Minibinder variants against ribosomal protein uS7

Target, small ribosomal subunit protein uS7 from Akkermansia muciniphila: MARRKRVYRKIERRDPRYDSALVGKLISKVMLDGKRSLAERIVYAAIDMANEGTDSIDPLEVITRAIENAKPRVEVKSRRVGGATYQVPLEVDPARSESLAMRWIVNYARNRKGVPMHKALANEIKEAANNQGSSVRKRDDVHKMAQANRAFAHFRW

Starting minibinder, 64 residues: GENLEGLSPEERRRRIRIQMIERMAHETGAEESDIEHFISILRAANHATVEMFYRFFVAKMAAQ

Computed backbone of the complex, before any changes:
């Protein structure tokens, strides 16, 4: 049975407000320079703002839906076979798909100019929860690339 | 889909690239159904994906 070098990674820290591994992972993705308290304030403000106007009794329903919607199911990976390099469509395992979704949500929010991070993050979360926005479009682009490569594999040169 | 009026310069380029890919694909001798399927996917793909396949087809044709 093969073991990854990272089998000894610590279990993801749960967040203090919701006692949620999901939110704890999101805080870790937002964190810069070890400033976890600042990242917590940003994430909690973003969740609160994303929940404005919702009737949900679960405070994590919107963020959970946002992450689920942004998860890719398939992606391409470069492979070298017989001296040639080509793109291979591969299914994405659950841990990686979650990490990618969070990364995209955080990065697209961070790259928005002229907007405080908590507001940018809230907007990205709300859009993704409605199956819209930059993170969901990135998922769609990744899926389209995989589809194109699967179709391309049928060509006989 | 071949009406380019009102499209951004970027979208016009993407559409032209797809047309050129389709022509090159027909020169490969691939089956019509495979070409149609592949092109239908490219019509929904982003600019980067289309550009990647365009460059691949150009390079392949130049090697023949």
């Amino acid at each position: 049975m093969a073991r990854r070098k990272r089998v000894y990674r610590k279990i993801e820290r749960r967040d203090p407000r919701y006692d949620s591994a999901l939110v704890g992972k999101l805080i870790s993705k937002v964190m810069l320079d070890g400033k976890r308290s600042l990242a917590e304030r940003i994430v909690y403000a973003a969740i609160d703002m994303a929940n404005e106007g919702t009737d949900s009794i679960d405070p994590l329903e919107v963020i959970t839906r946002a992450i689920e919607n942004a998860k890719p199911r398939v992606e391409v990976k470069s492979r070298r076979v017989g001296g040639a390099t080509y793109q291979v469509p591969l299914e994405v395992d659950p841990a990686r798909s979650e990490s990618l979704a969070m990364r995209w949500i955080v990065n697209y929010a961070r790259n928005r100019k002229g907007v405080p991070m908590h507001k940018a993050l809230a907007n990205e979360i709300k859009e993704a929860a409605n199956n819209q926005g930059s993170s969901v479009r990135k998922r769609d682009d990744v899926h389209k690339m995989a589809q194109a490569n699967r179709a391309f594999a049928h060509f006989r040169w | 889909g071949e009406n380019l009026e009102g499209l951004s310069p970027e979208e016009r380029r993407r559409r032209i690239r797809i047309q050129m890919i389709e022509r090159m694909a027909h020169e490969t001798g691939a089956e019509e159904s495979d070409i149609e399927h592949f092109i239908s996917i490219l019509r929904a793909a982003n600019h980067a994906t289309v550009e990647m396949f365009y460059r691949f087809f150009v390079a392949k044709m130049a090697a023949q």

The site lay at the target's C-terminus, along a helical stretch from Asp141 to His154 and the tail of Phe155, Arg156 and Trp157. The binder's second and third helices covered it, with binder Phe38, Phe53, Phe56 and Phe57 gathered around target Phe152. All structures and binding effects described here were predicted by computation, and none was measured in a laboratory. Each design was compared with the parent sequence, meaning the best one up to that point.

Design 1 carried F38M, in the binder's second helix. Of the two, parent and variant, the better predicted binder was the parent. Phe38 had rested against target Ala148, Ala151, Phe152 and Phe155, whereas the methionine variant could not be placed with confidence. A flexible chain was probably a poor substitute for a flat ring there.

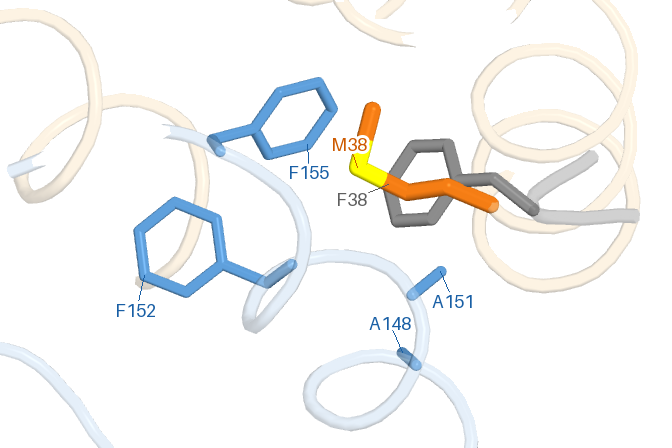
F38M, with the old side chain in gray, the new one in orange, and target Ala148, Ala151, Phe152 and Phe155 in blue. Here and below, any dashes link polar atoms that lie close in one sampled model; only those that persist from model to model count as bonds in the text.

Design 2, N46L in the loop between the second and third helices, was predicted to bind less tightly than the parent sequence. Asn46 had touched target Asp141 and formed a hydrogen bond with it. Leucine's side chain cannot make that bond, which may explain why no reliable binding pose emerged.

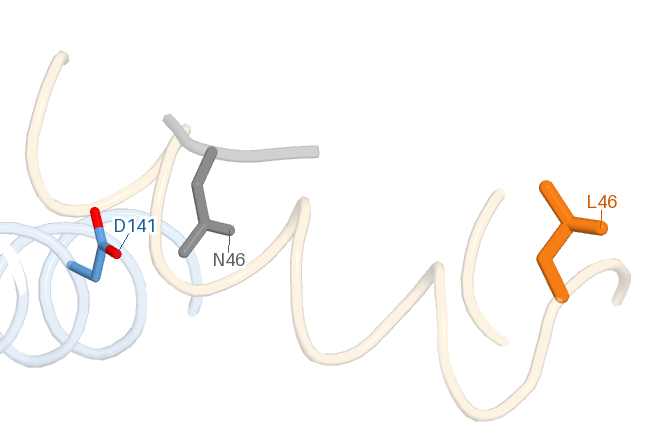
N46L overlaid on the parent's pose, beside target Asp141.

Design 3, the F53N mutant in the third helix, was expected to bind less avidly than the parent. Phe53 had covered target Ala148, Asn149 and Phe152, and the mutant's placement was uncertain. The small, polar asparagine presumably left that surface poorly filled.

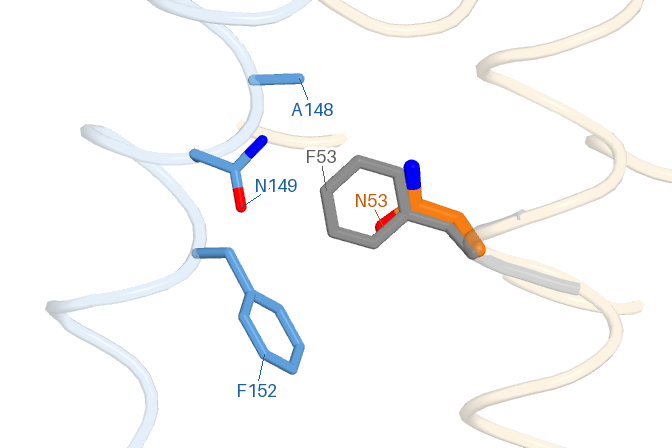
F53N overlaid on the parent's pose, with target Ala148, Asn149 and Phe152.

Design 4 introduced T28L at the end of the first helix. Between it and the parent, the better predicted binder was the variant, by a wide margin. Leucine lay against target Trp157 as threonine had, and its larger nonpolar surface probably suited the indole ring better.

The surroundings shifted too. Binder Ala30 reached target Trp157, and binder Glu31 met target Arg156, forming a backbone-to-backbone hydrogen bond. Binder Ala25 and Ile35 lost contact with target Phe155, as did binder Phe38 with target Ala151. T28L was carried into the parent sequence.

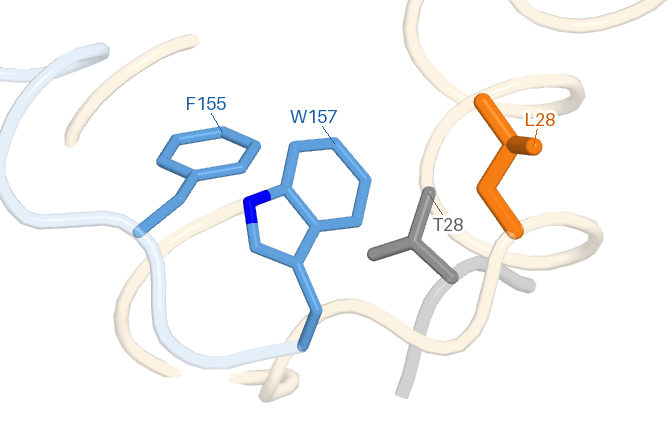
T28L with target Phe155 and Trp157.

Design 5, L42Y in the second helix, was computed to bind far less tightly than the new parent. Leu42 had only grazed target Ala148, yet the tyrosine variant had no dependable pose. So slight a contact did not explain the loss, although the bulkier ring may have disturbed nearby packing.

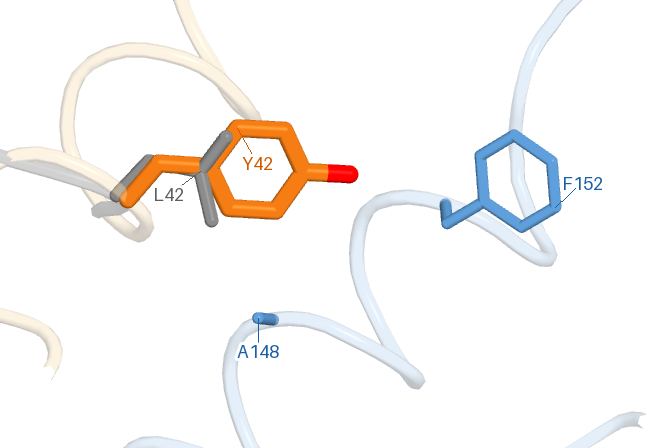
L42Y overlaid on the parent's pose, near target Ala148 and Phe152.

Design 6 made F38M again, now alongside Leu28. This mutant was expected to bind much less avidly than the parent. The ring had contacted target Ala148, Phe152 and Phe155, and methionine again left the binding mode unresolved. The preference for phenylalanine held in both backgrounds.

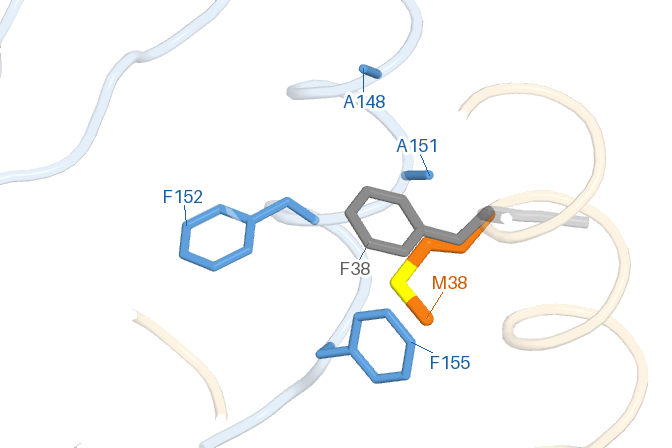
F38M with target Ala148, Ala151, Phe152 and Phe155.

Design 7 placed A45W in the loop after the second helix. Of the two sequences, the parent was by far the better predicted binder. Ala45 had just brushed target Lys144, and no convincing complex was obtained with tryptophan. The turn may have lacked room for so large a ring.

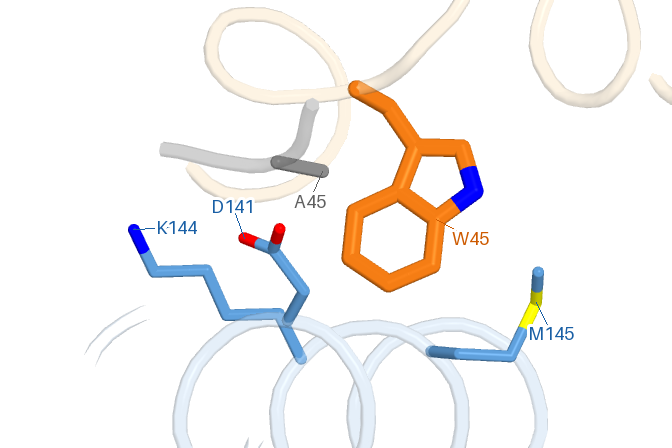
A45W with target Asp141, Lys144 and Met145.

Design 8, T49I near the start of the third helix, was modelled as binding far less tightly than the parent. Thr49 had leaned on target Met145, while the isoleucine variant could not be positioned reliably. Isoleucine normally suits methionine, so this contact did not explain the result. Threonine's hydroxyl may have helped to cap the binder's own helix.

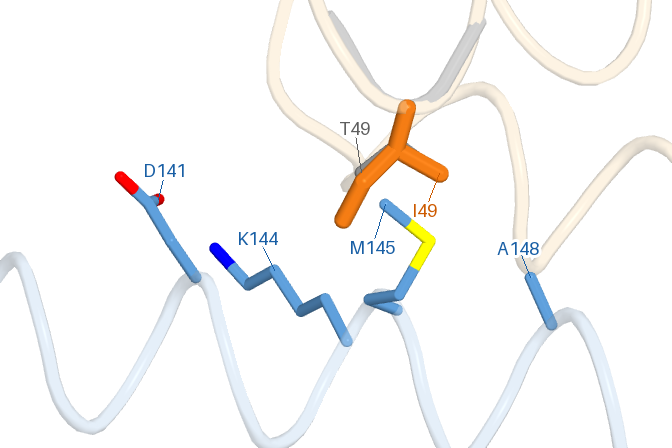
T49I overlaid on the parent's pose, with target Asp141, Lys144, Met145 and Ala148.

Design 9, the F56H mutant in the third helix, was expected to bind about as well as the parent. Phe56 had touched target Tyr86 and Phe152, and histidine kept only the contact with Phe152. The position apparently tolerated a smaller, more polar ring. The mutation was not carried forward.

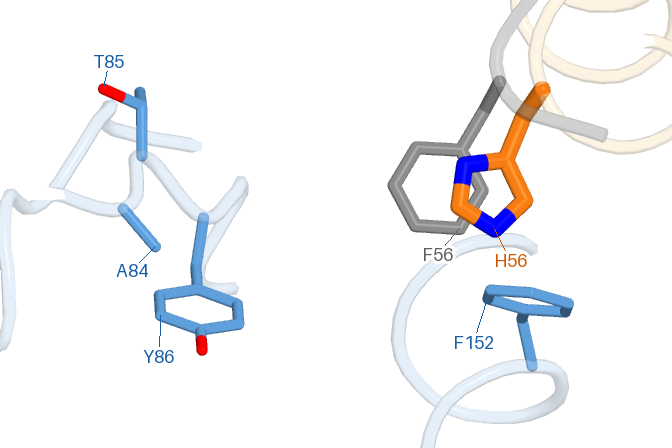
F56H with target Ala84, Thr85, Tyr86 and Phe152.

Design 10 carried D34F, early in the second helix. Between parent and variant, the predictions strongly favored the parent. Asp34 had lain against target Phe155 and held target Arg156 through both a salt bridge and a hydrogen bond to its backbone. Phenylalanine can supply neither polar interaction, a likely reason that the variant lacked a well-defined pose.

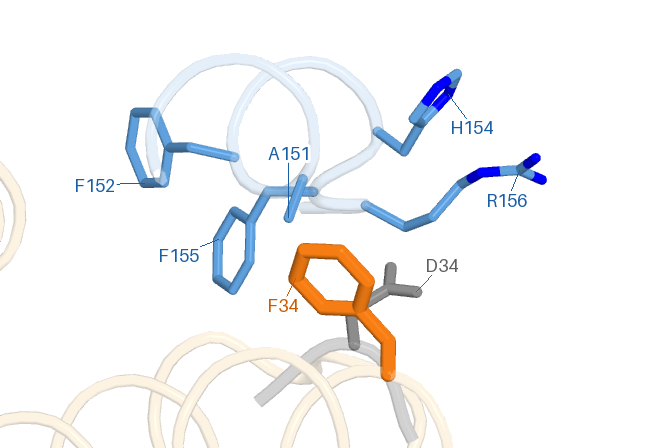
D34F with target Ala151, Phe152, His154, Phe155 and Arg156.

Design 11, F53T in the third helix, was predicted to bind far less tightly than the parent. Without the ring that had spanned target Ala148, Asn149 and Phe152, the complex became uncertain. Together with the asparagine result, this suggested a need for a large hydrophobic side chain here.

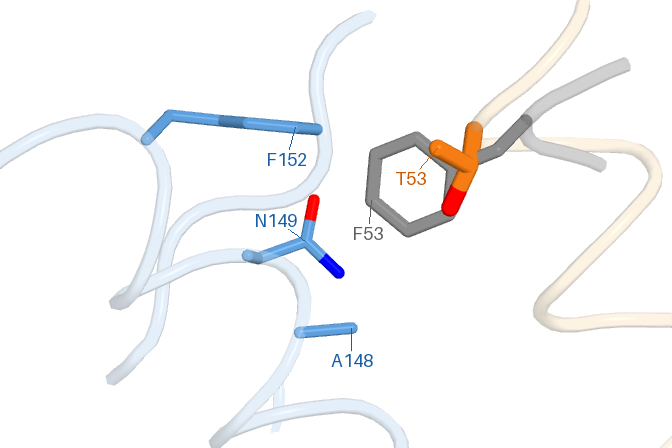
F53T with target Ala148, Asn149 and Phe152.

Design 12, the A30D mutant in the loop after the first helix, was expected to bind much less avidly than the parent. Ala30 had nestled against target Phe155 and Trp157, and aspartate yielded no trustworthy pose. Pressing a larger, charged group against those rings was probably costly.

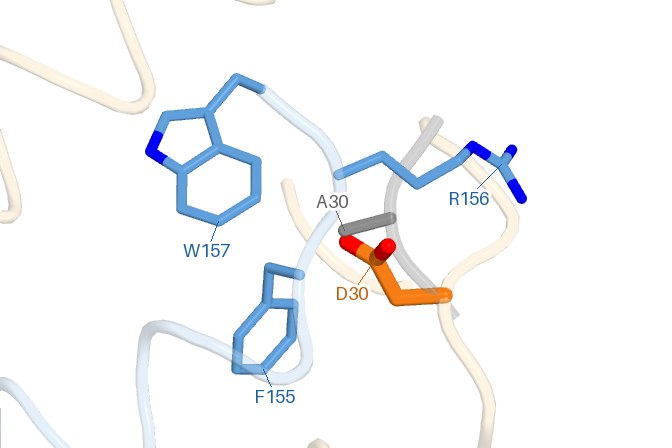
A30D with target Phe155, Arg156 and Trp157.

Design 13 made A30I at the same position. Of the pair, the parent was much the better predicted binder. Isoleucine still touched target Phe155 and Trp157, and binder Phe57 gained a contact with target Phe155. However, target Arg156 lost its backbone hydrogen bond and packing with binder Glu31, and its hydrogen bond with binder Ser33. Since both charged and nonpolar replacements fared badly, alanine's small size seemed to matter.

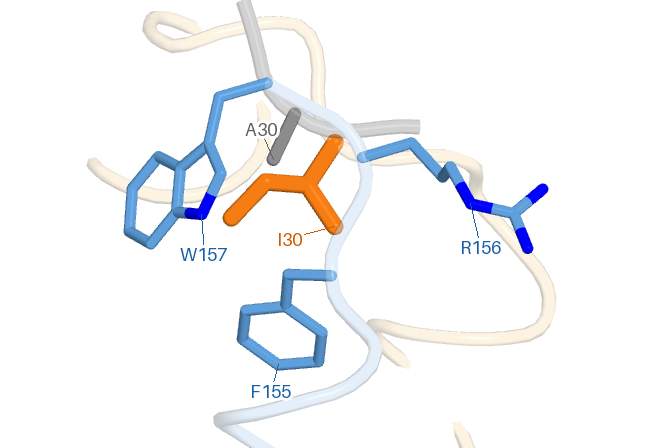
A30I with target Phe155, Arg156 and Trp157.

Design 14, G29L in the same loop, was computed to bind less tightly than the parent. Glycine and leucine each made only glancing contact with target Arg156 and Trp157, so the contacts offered no explanation. The turn may have relied on backbone angles that glycine adopts more easily.

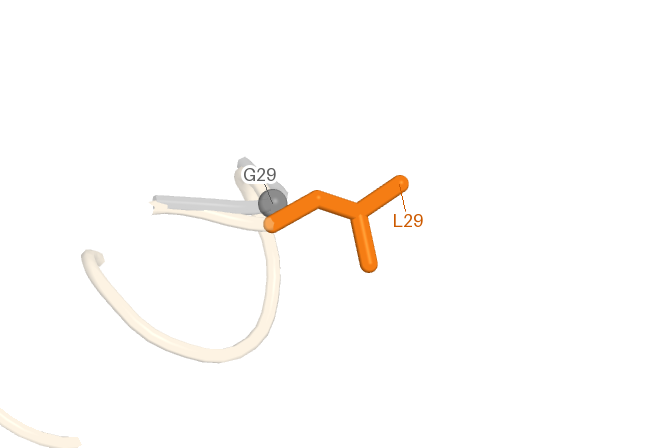
G29L, with no target residue near enough to be drawn.

Design 15, the A44E mutant at the end of the second helix, was expected to bind more avidly than the parent. Alanine had simply rested against target Lys144. Glutamate kept that contact and added a salt bridge to the lysine, the likely source of the gain. A44E joined T28L in the parent sequence.

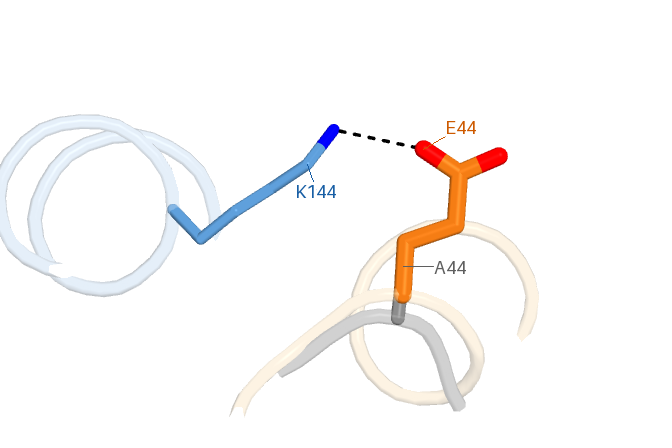
A44E with target Lys144.

Design 16 introduced F56R in the third helix. Between it and the updated parent, the better predicted binder was the variant. Arginine preserved phenylalanine's contact with target Phe152 and added a hydrogen bond to target Asn149, while binder Phe57 picked up target Phe155. Its length probably let it lie along the ring and still reach a polar partner that histidine had not engaged. F56R was kept.

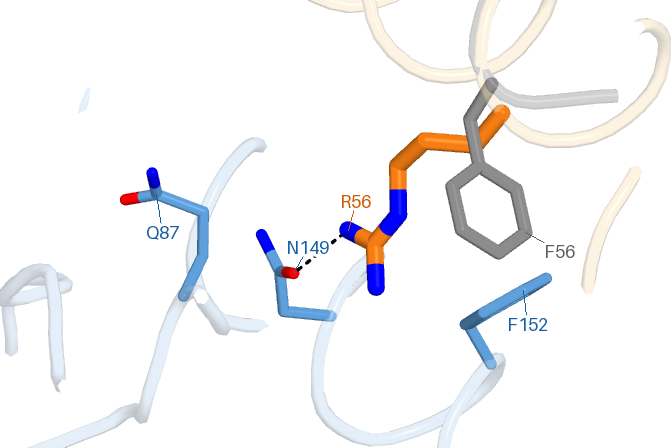
F56R with target Gln87, Asn149 and Phe152.

Design 17 repeated L42Y, now with Leu28, Glu44 and Arg56 present. It was predicted to bind far less tightly than the parent. As before, Leu42 had scarcely reached target Ala148, and tyrosine left the placement in doubt. Crowding remained a plausible cause, though the contacts did not establish it.

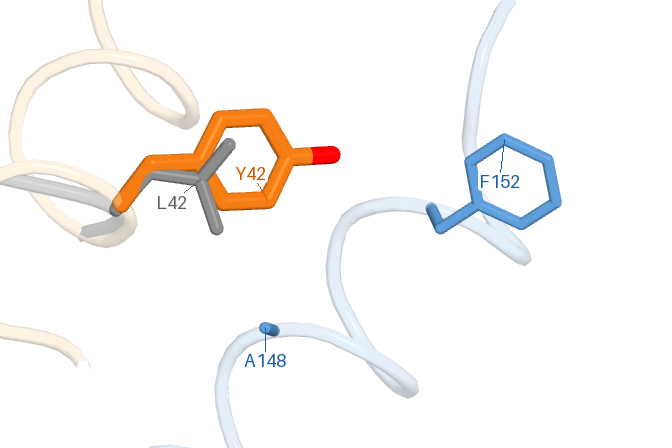
L42Y overlaid on the parent's pose, with target Ala148 and Phe152.

The best design overall was design 16, which combined T28L, A44E and F56R. It was predicted to bind far better than the starting minibinder, and its interface was modelled with confidence.

Final sequence: GENLEGLSPEERRRRIRIQMIERMAHELGAEESDIEHFISILREANHATVEMFYRRFVAKMAAQ

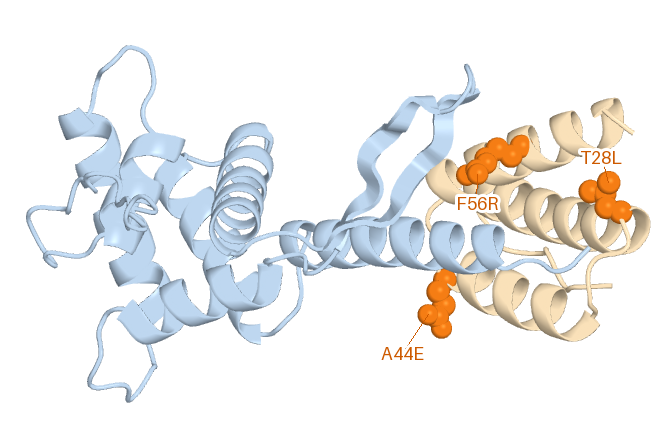
The whole final complex, with the target in pale blue, the binder in pale orange, and the side chains changed by T28L, A44E and F56R as orange spheres.

Taken together, the predictions favored a hydrophobic center, with binder Phe38, Phe53 and Phe57 over the patch formed by target Ala148, Phe152 and Phe155. Binder Ile41, Thr49 and Met52 extended the packing toward target Lys144 and Met145, although Ile41, Met52 and Phe57 were never varied. At the target's tail, they favored a nonpolar leucine at binder position 28 against Trp157, and a compact Gly29 and Ala30 loop that appeared to let Glu31 pair with the backbone of target Arg156.

Around that center, the predictions favored matched polar partners: binder Asp34 for target Arg156, Glu44 for target Lys144, Asn46 for target Asp141, and Arg56 for target Asn149. The binder changes to avoid were removing the rings at positions 38 and 53, putting hydrophobic residues in place of the polar ones at 34, 46 and 49, and adding bulk at 29, 30, 42 or 45, even where the original residue hardly met the target.